# Designing a minibinder against a halobacterial DUF488 protein

The target is a DUF488 domain-containing protein from Halobacteria, possibly a single domain of it.

Target sequence: MASDCPLHETHVTAIQRGLTGLPDGTTFVGAVRRPSRGVLSAVDENHPALAPPATVLDEFERRCEEFKMRGMCAEGAHNAAWEAEGVDGRYRAYVDGESEAQAAVTRLVERLRAGEELAVVCSAETARLRSHRTVLREILSDRL

Starting minibinder: SPDDAFMERVRELMERAFRIAEETGDEDEAYAYLLEIKQGLSKELKRRFNELQQAFAQKYLGN

Predicted starting complex, target first:
């Protein structure tokens, strides 16, 4: 059953493999501050203002390395660090308080309301890794 | 058509970007450059851009 909602999400690996399952013509919209080659090659556009601020990302990355040094696997360390640094809440506060992020949100909402199919892409390579995509989707959906 | 003329110029720029990436090994710079061009395009031109990019990536980088 096809969904009526034009707002989707996906990840780089699914795009690279042609396995997104998304409607033809879906625009892949990156929300990454420091995009990898994988992101740069896979997306149709990128909005760094819709990524967490560099300070939040740096603190998250430091915590992730601390957890790995304590013996956690990469996925476990990533998700635990995301939780421990409160990234979801800090990201929401950032978007709410930053005019460039608000402008980007507004433009994406207008495109979604006009019927454009958009899929949000973050730096998380799989669905098992937490990223700000969950909060960003909530923000966009709340304004549709 | 104006879109066809534009895409022919895109082809030239894109081929140069991938040749440089092949010679230098700096794929990140090439993809960042190409994304700057792509993200301002209409949906149809983005589709054509993506098809061309995939072909050149395979030709010059083996992807």

All structures and outcomes here come from computer predictions, not measurements, and real binding may differ.

1. What happens with a swap of Q to L at position 53? In the starting design, this glutamine in the binder's third helix forms a hydrogen bond to the backbone of target S41. The calculation favors the variant, which becomes the best design so far. Leucine gives up the hydrogen bond and packs against target L40 and S41, and the binder shifts on the target. Binder E27 and D28 leave target R37, breaking the salt bridge from E27, while binder Y31 gains contact with target P35 and S36, and binder A32 also reaches P35. The nonpolar packing in this new position probably outweighs the polar contacts lost.

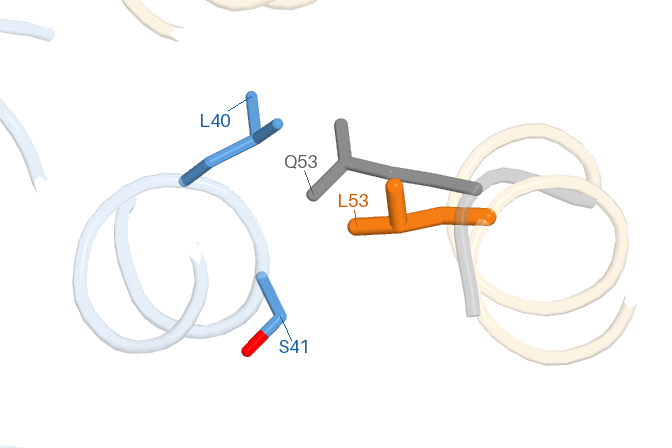
Q to L at position 53 beside target L40 and S41, with the old binder laid onto the new pose, the old side chain in gray, the new one in orange and target residues in blue. The close-ups each come from a single predicted structure, whose polar contacts are dashed; the discussion ignores those that don't recur across predictions.

2. With L53 in place, how does L to Y at position 35 fare? This leucine in the binder's second helix rests against target P35, L40, V43 and N46. The swap is predicted to weaken binding greatly, and L35 stays. No reliable arrangement of the complex emerges, so there are no new contacts to read. A plausible explanation is that the largely nonpolar site fits leucine's shape closely, and a rigid ring tipped with a hydroxyl cannot reproduce that fit.

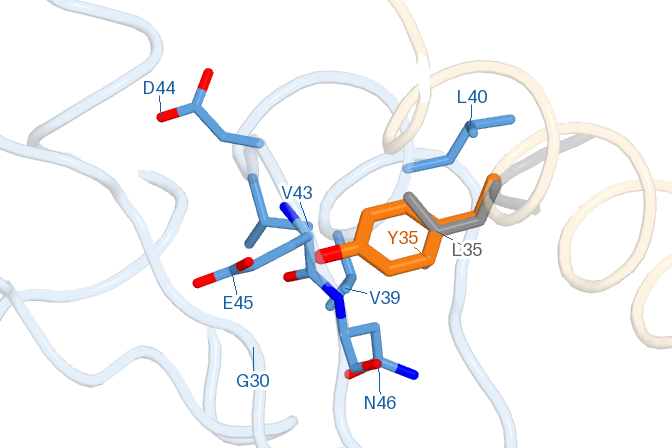
L to Y at position 35, laid onto the earlier design's pose, with target residues including L40, V43 and N46.

3. What about Y to W at position 31? The binder's tyrosine, also in the second helix, lies along target P35, S36, R37 and L40. The variant ranks far worse than the best design so far and is dropped. The prediction cannot place it on the target with confidence. Tryptophan is still aromatic, but its fused rings are wider and lack the hydroxyl, so it may be unable to lie against this stretch as tyrosine does.

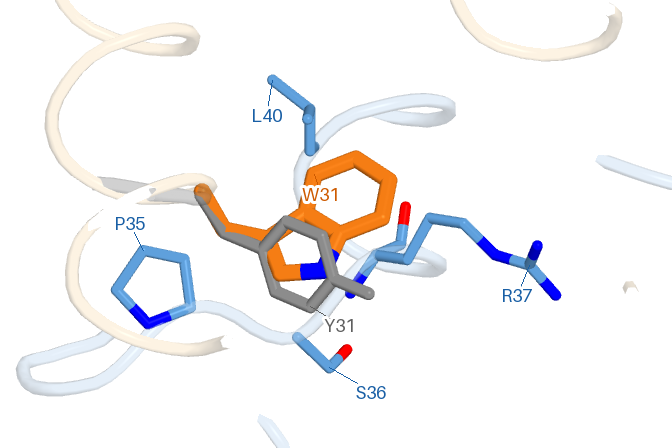
Y to W at position 31, laid onto the earlier design's pose, with target P35, S36, R37 and L40.

4. How does the interface respond to A to T at position 32? The binder's alanine sets its methyl group against target P35. This swap is strongly disfavored by the calculation, so alanine remains. Threonine only grazes P35, and binder L35 loses contact with target V43. Threonine brings a hydroxyl toward a nonpolar proline ring and branches close to the backbone, which is awkward in a helix. Either feature could unsettle the neighboring packing.

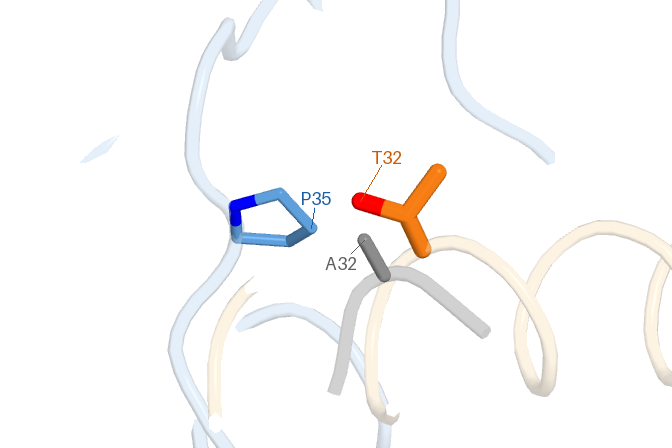
A to T at position 32, with target P35.

5. What follows from Q to R at position 39? This glutamine in the binder's second helix packs against target E45 and forms a hydrogen bond to the backbone of target N46. The swap is expected to reduce affinity sharply and is not kept. Although arginine could in principle pair with the acidic E45, the variant finds no dependable binding position. The site may need glutamine's particular reach and neutral amide, which a longer, charged side chain does not supply.

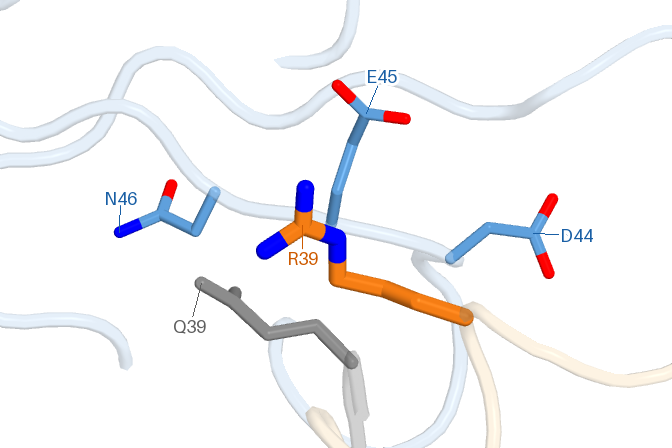
Q to R at position 39, with target D44, E45 and N46.

6. What does L to A at position 35 do? The binder's leucine here touches target P35, L40, V43 and N46. In silico, the variant underperforms by a wide margin, leaving the best design so far unchanged. As with tyrosine, the placement of the binder is uncertain. Alanine suits a helix well, but a lone methyl group probably leaves most of the site empty, so a smaller residue serves no better than a larger one.

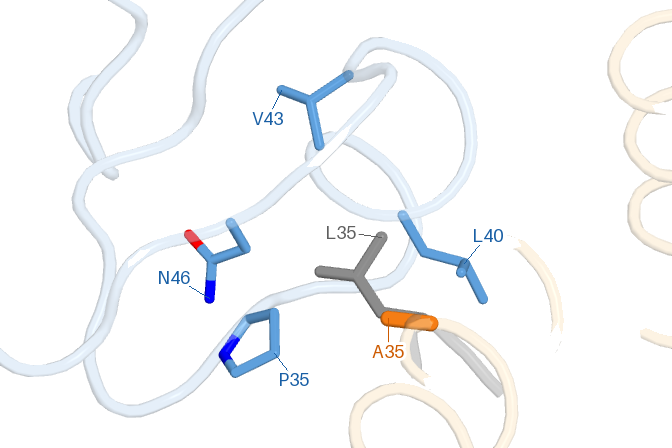
L to A at position 35, laid onto the earlier design's pose, with target P35, L40, V43 and N46.

7. How does A to D at position 32 compare with the best design so far? The binder's alanine has target P35 as its partner. The variant ranks far worse and is set aside. No trustworthy complex is predicted. A proline ring offers nothing to compensate a negative charge, and aspartate is also a poor helix former. Together with the threonine result, this suggests that short polar side chains are ill suited to the spot.

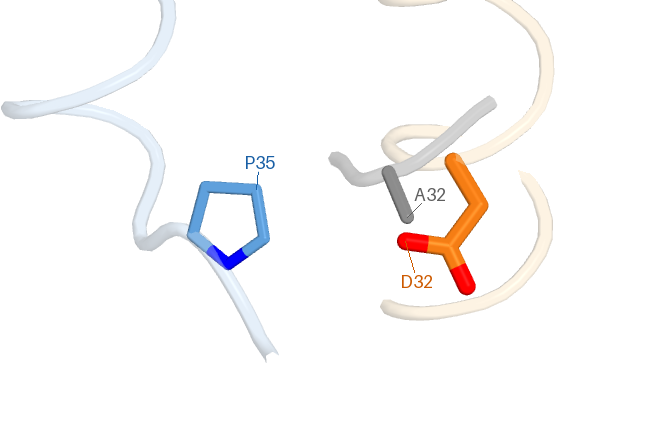
A to D at position 32, with target P35.

8. What is the effect of K to Y at position 46? This lysine in the binder's third helix packs against target D44. The swap is predicted to weaken binding, so K46 stays. Tyrosine keeps the packing and adds a hydrogen bond to D44, and binder F18 comes into contact with target R37. However, binder N50 loses its hydrogen bond to the backbone of target S41, and binder A57 parts from R37. These losses along the third helix, perhaps with the removal of a positive charge near D44, appear to cost more than the new contacts return.

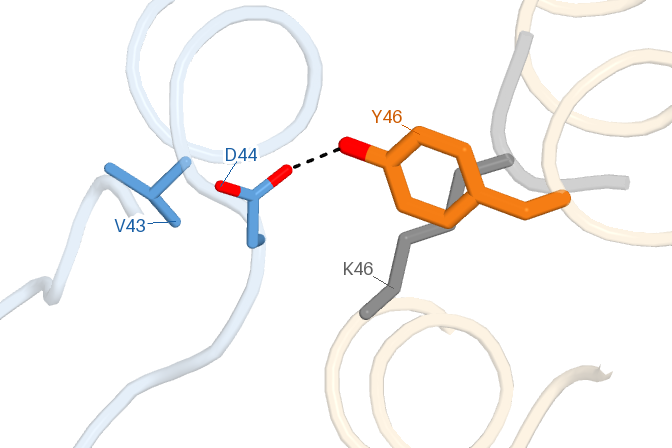
K to Y at position 46, with target V43 and D44.

9. Where does L to Y at position 53 lead? The binder's leucine, carried since the first variant, packs against target L40 and S41. The calculation disfavors the swap, and leucine is retained. Tyrosine still touches S41 but trades L40 for target R37. Once again, binder N50 loses its bond to the S41 backbone and binder A57 leaves R37. Like the original glutamine, tyrosine misses L40, which suggests that packing on that residue is much of leucine's value.

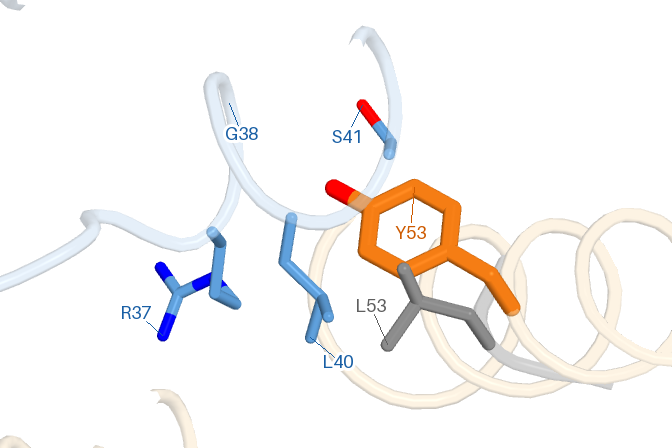
L to Y at position 53, with target R37, G38, L40 and S41.

10. What comes of L to K at position 13? This leucine lies in the binder's first helix and has no consistent contact with the target. The variant outperforms in silico and takes over as the best design so far, carrying both K13 and L53. Lysine makes no lasting contact either, so the interface does not explain the gain. An indirect effect through the binder's own fold or overall charge is possible.

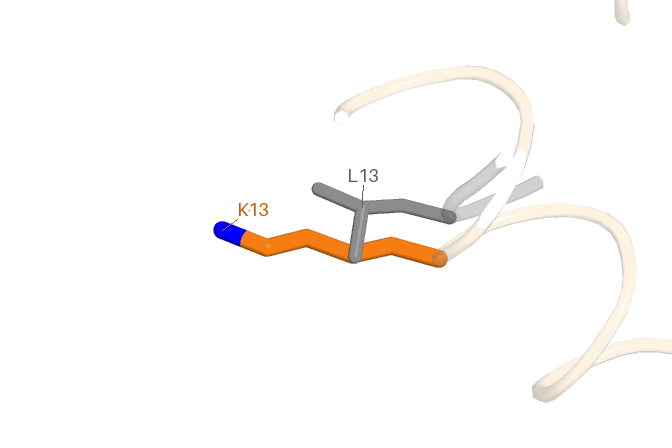
L to K at position 13, with no target residue close enough to be drawn.

11. What happens with N to Q at position 63? This asparagine is the binder's terminal residue and, in the best design so far, does not hold any steady contact with the target. The variant ranks about the same, and N63 is kept. Glutamine forms a hydrogen bond to target R37, and binder N50 gains packing against target S41. An exposed hydrogen bond at a chain end may add little, since it competes with water and restrains a mobile residue.

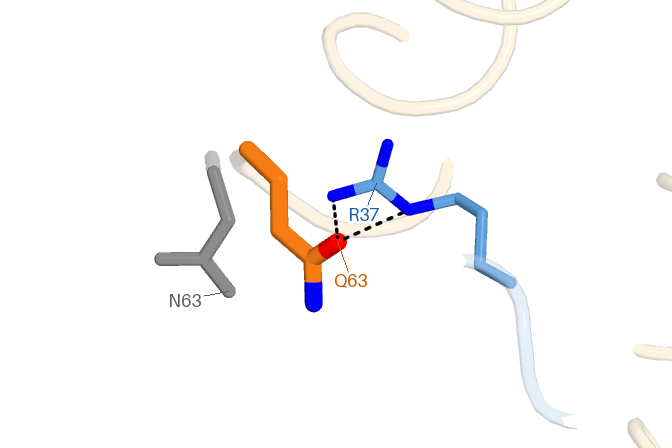
N to Q at position 63, with target R37.

12. How does L to M at position 35 turn out? The binder's leucine still sits among target P35, L40, V43 and N46. A large drop in affinity is expected, and the swap is discarded. Here too, the prediction gives no convincing position for the binder. Methionine is nonpolar and close to leucine in volume, but it is unbranched and more flexible. Taken with tyrosine and alanine, it suggests that this site selects for leucine's branched shape as well as its size and greasiness.

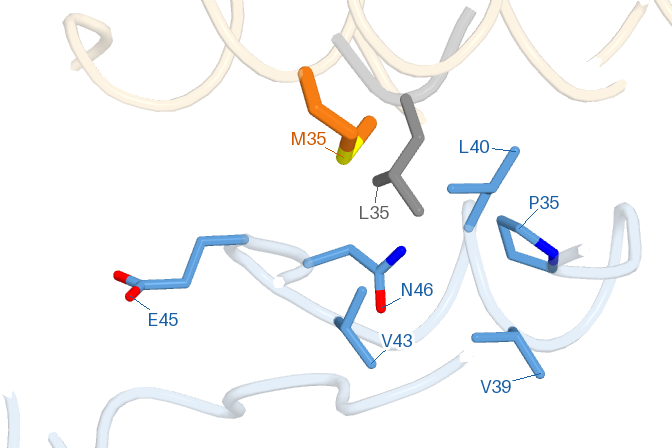
L to M at position 35, with target residues including P35, L40, V43 and N46.

13. What about A to L at position 30? This alanine in the binder's second helix, next to Y31, has no regular partner on the target. The swap is predicted to strengthen binding, and L30 joins K13 and L53 in the best design so far. Leucine also stays out of steady contact, so the contacts give no explanation. It might improve packing within the binder and so support the helix that carries Y31 and L35, but that is conjecture.

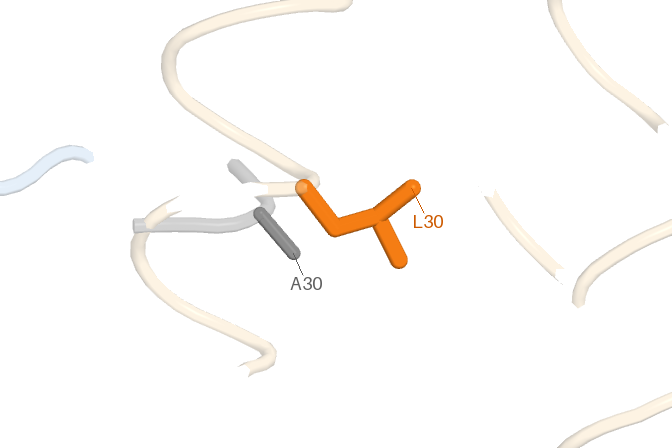
A to L at position 30, with no target residue close enough to be drawn.

14. What does Q to L at position 39 bring? The binder's glutamine both leans on target E45 and bonds to the backbone of target N46. The calculation strongly disfavors this variant, so Q39 remains. Leucine preserves the packing on E45 but cannot make the hydrogen bond. Other contacts along the second helix disappear too: binder D28 with target R34, binder A32 with target P35, and binder L35 with target V43. The backbone bond probably helps hold the whole helix in position.

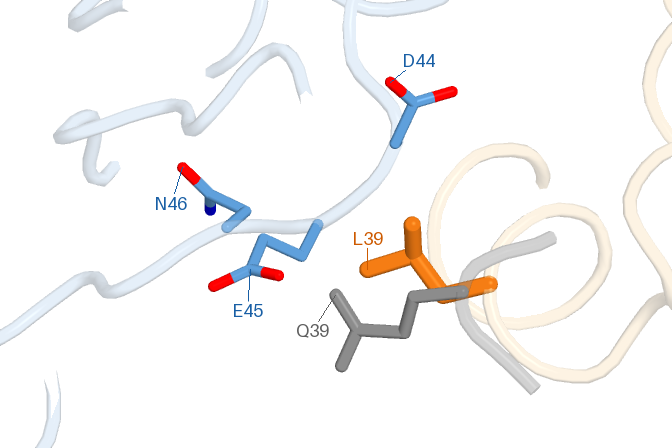
Q to L at position 39, with target D44, E45 and N46.

15. And what of Q to Y at position 39? The binder residue being replaced is the same glutamine, in contact with target E45 and the N46 backbone. This variant ranks far worse and is not carried forward. Tyrosine packs against E45 without bonding to N46, while binder A32 comes away from target P35 and binder L35 from target V43. Its hydroxyl can form hydrogen bonds, but presumably sits in the wrong place. Arginine, leucine and tyrosine all point to a need for glutamine's specific geometry.

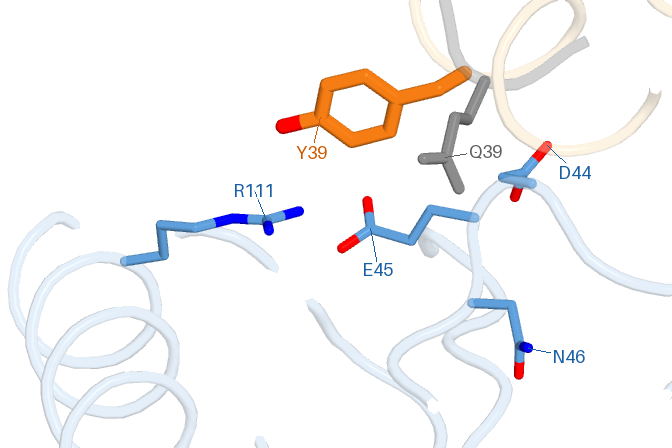
Q to Y at position 39, with target D44, E45, N46 and R111.

16. How does L to Y at position 34 fare? This leucine in the binder's second helix packs against target L40. Binding is predicted to be much weaker, and L34 is retained. The variant has no well-defined position on the target. Since binder Y31, L35 and L53 also gather around L40, a tyrosine ring may crowd that cluster or disturb the binder's own packing.

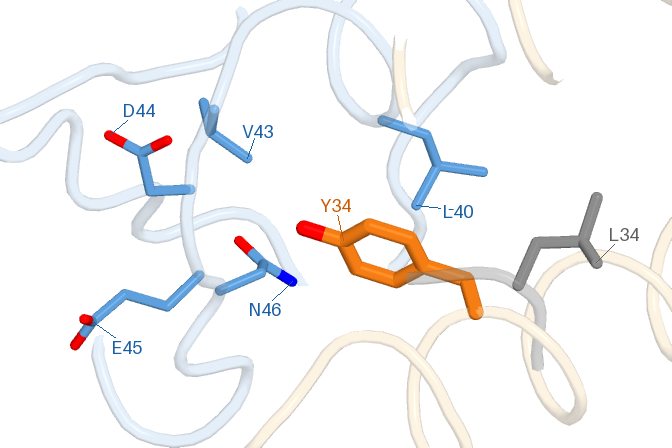
L to Y at position 34, with target residues including L40, V43 and D44.

17. What results from A to M at position 32? The binder's alanine rests on target P35. Predicted affinity is essentially unchanged, so the best design so far keeps its alanine. Methionine maintains the contact with P35, showing that a larger side chain can be accommodated in the prediction. The trouble with threonine and aspartate therefore probably lies in their polarity or poor fit to a helix, rather than their size.

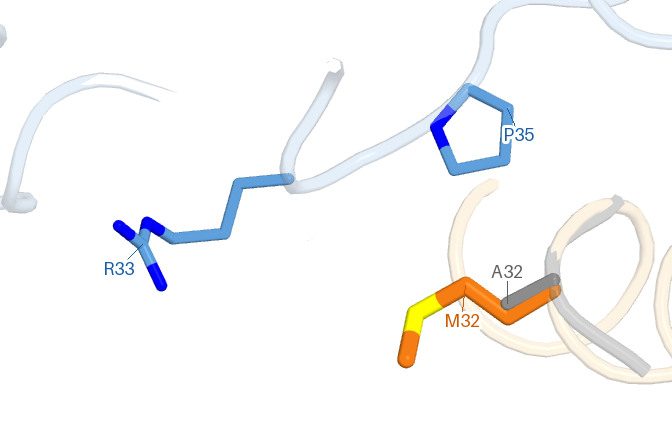
A to M at position 32, with target R33 and P35.

The best design overall carries three swaps: Q to L at position 53, L to K at position 13 and A to L at position 30. It ranks far better than the starting design, and its interface is predicted with confidence.

Final minibinder: SPDDAFMERVREKMERAFRIAEETGDEDELYAYLLEIKQGLSKELKRRFNELLQAFAQKYLGN

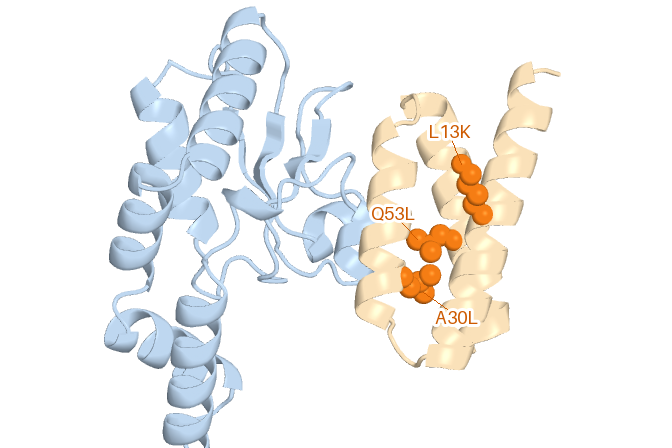
The whole final complex, with the target in pale blue, the binder in pale orange and the side chains that differ from the start as orange spheres.

For this target, the predictions favor a binder that surrounds target L40 with closely fitted, largely nonpolar side chains from its second and third helices. Binder Y31, L34, L35, F49 and L53 all contribute, with Y31 also covering target P35 to R37 and L35 reaching target P35, V43 and N46. Leucine is preferred at positions 34, 35 and 53, and tyrosine at 31. Position 32 suits a nonpolar, helix-friendly residue against target P35, either alanine or methionine.

Around this cluster, the predictions favor polar side chains that reach the target's backbone, especially binder Q39 with target N46. In the final design, binder K38 also bonds to the backbone of target L40, S41 and V43, binder N50 to that of S41, and binder K43 to that of T26 while forming a salt bridge with target D44. These three binder positions were not varied, so their importance is untested. Beside D44, lysine is preferred to tyrosine at binder position 46. Away from the interface, K13 and L30 are favored for reasons the contacts do not reveal.

The calculations argue against larger aromatic rings at binder positions 31, 34, 35 and 53, short polar residues at 32, and replacing L35 or Q39, even with a seemingly conservative choice such as methionine at 35. They also give little reason to pursue an extra hydrogen bond at the chain end, or one that comes at the expense of existing contacts.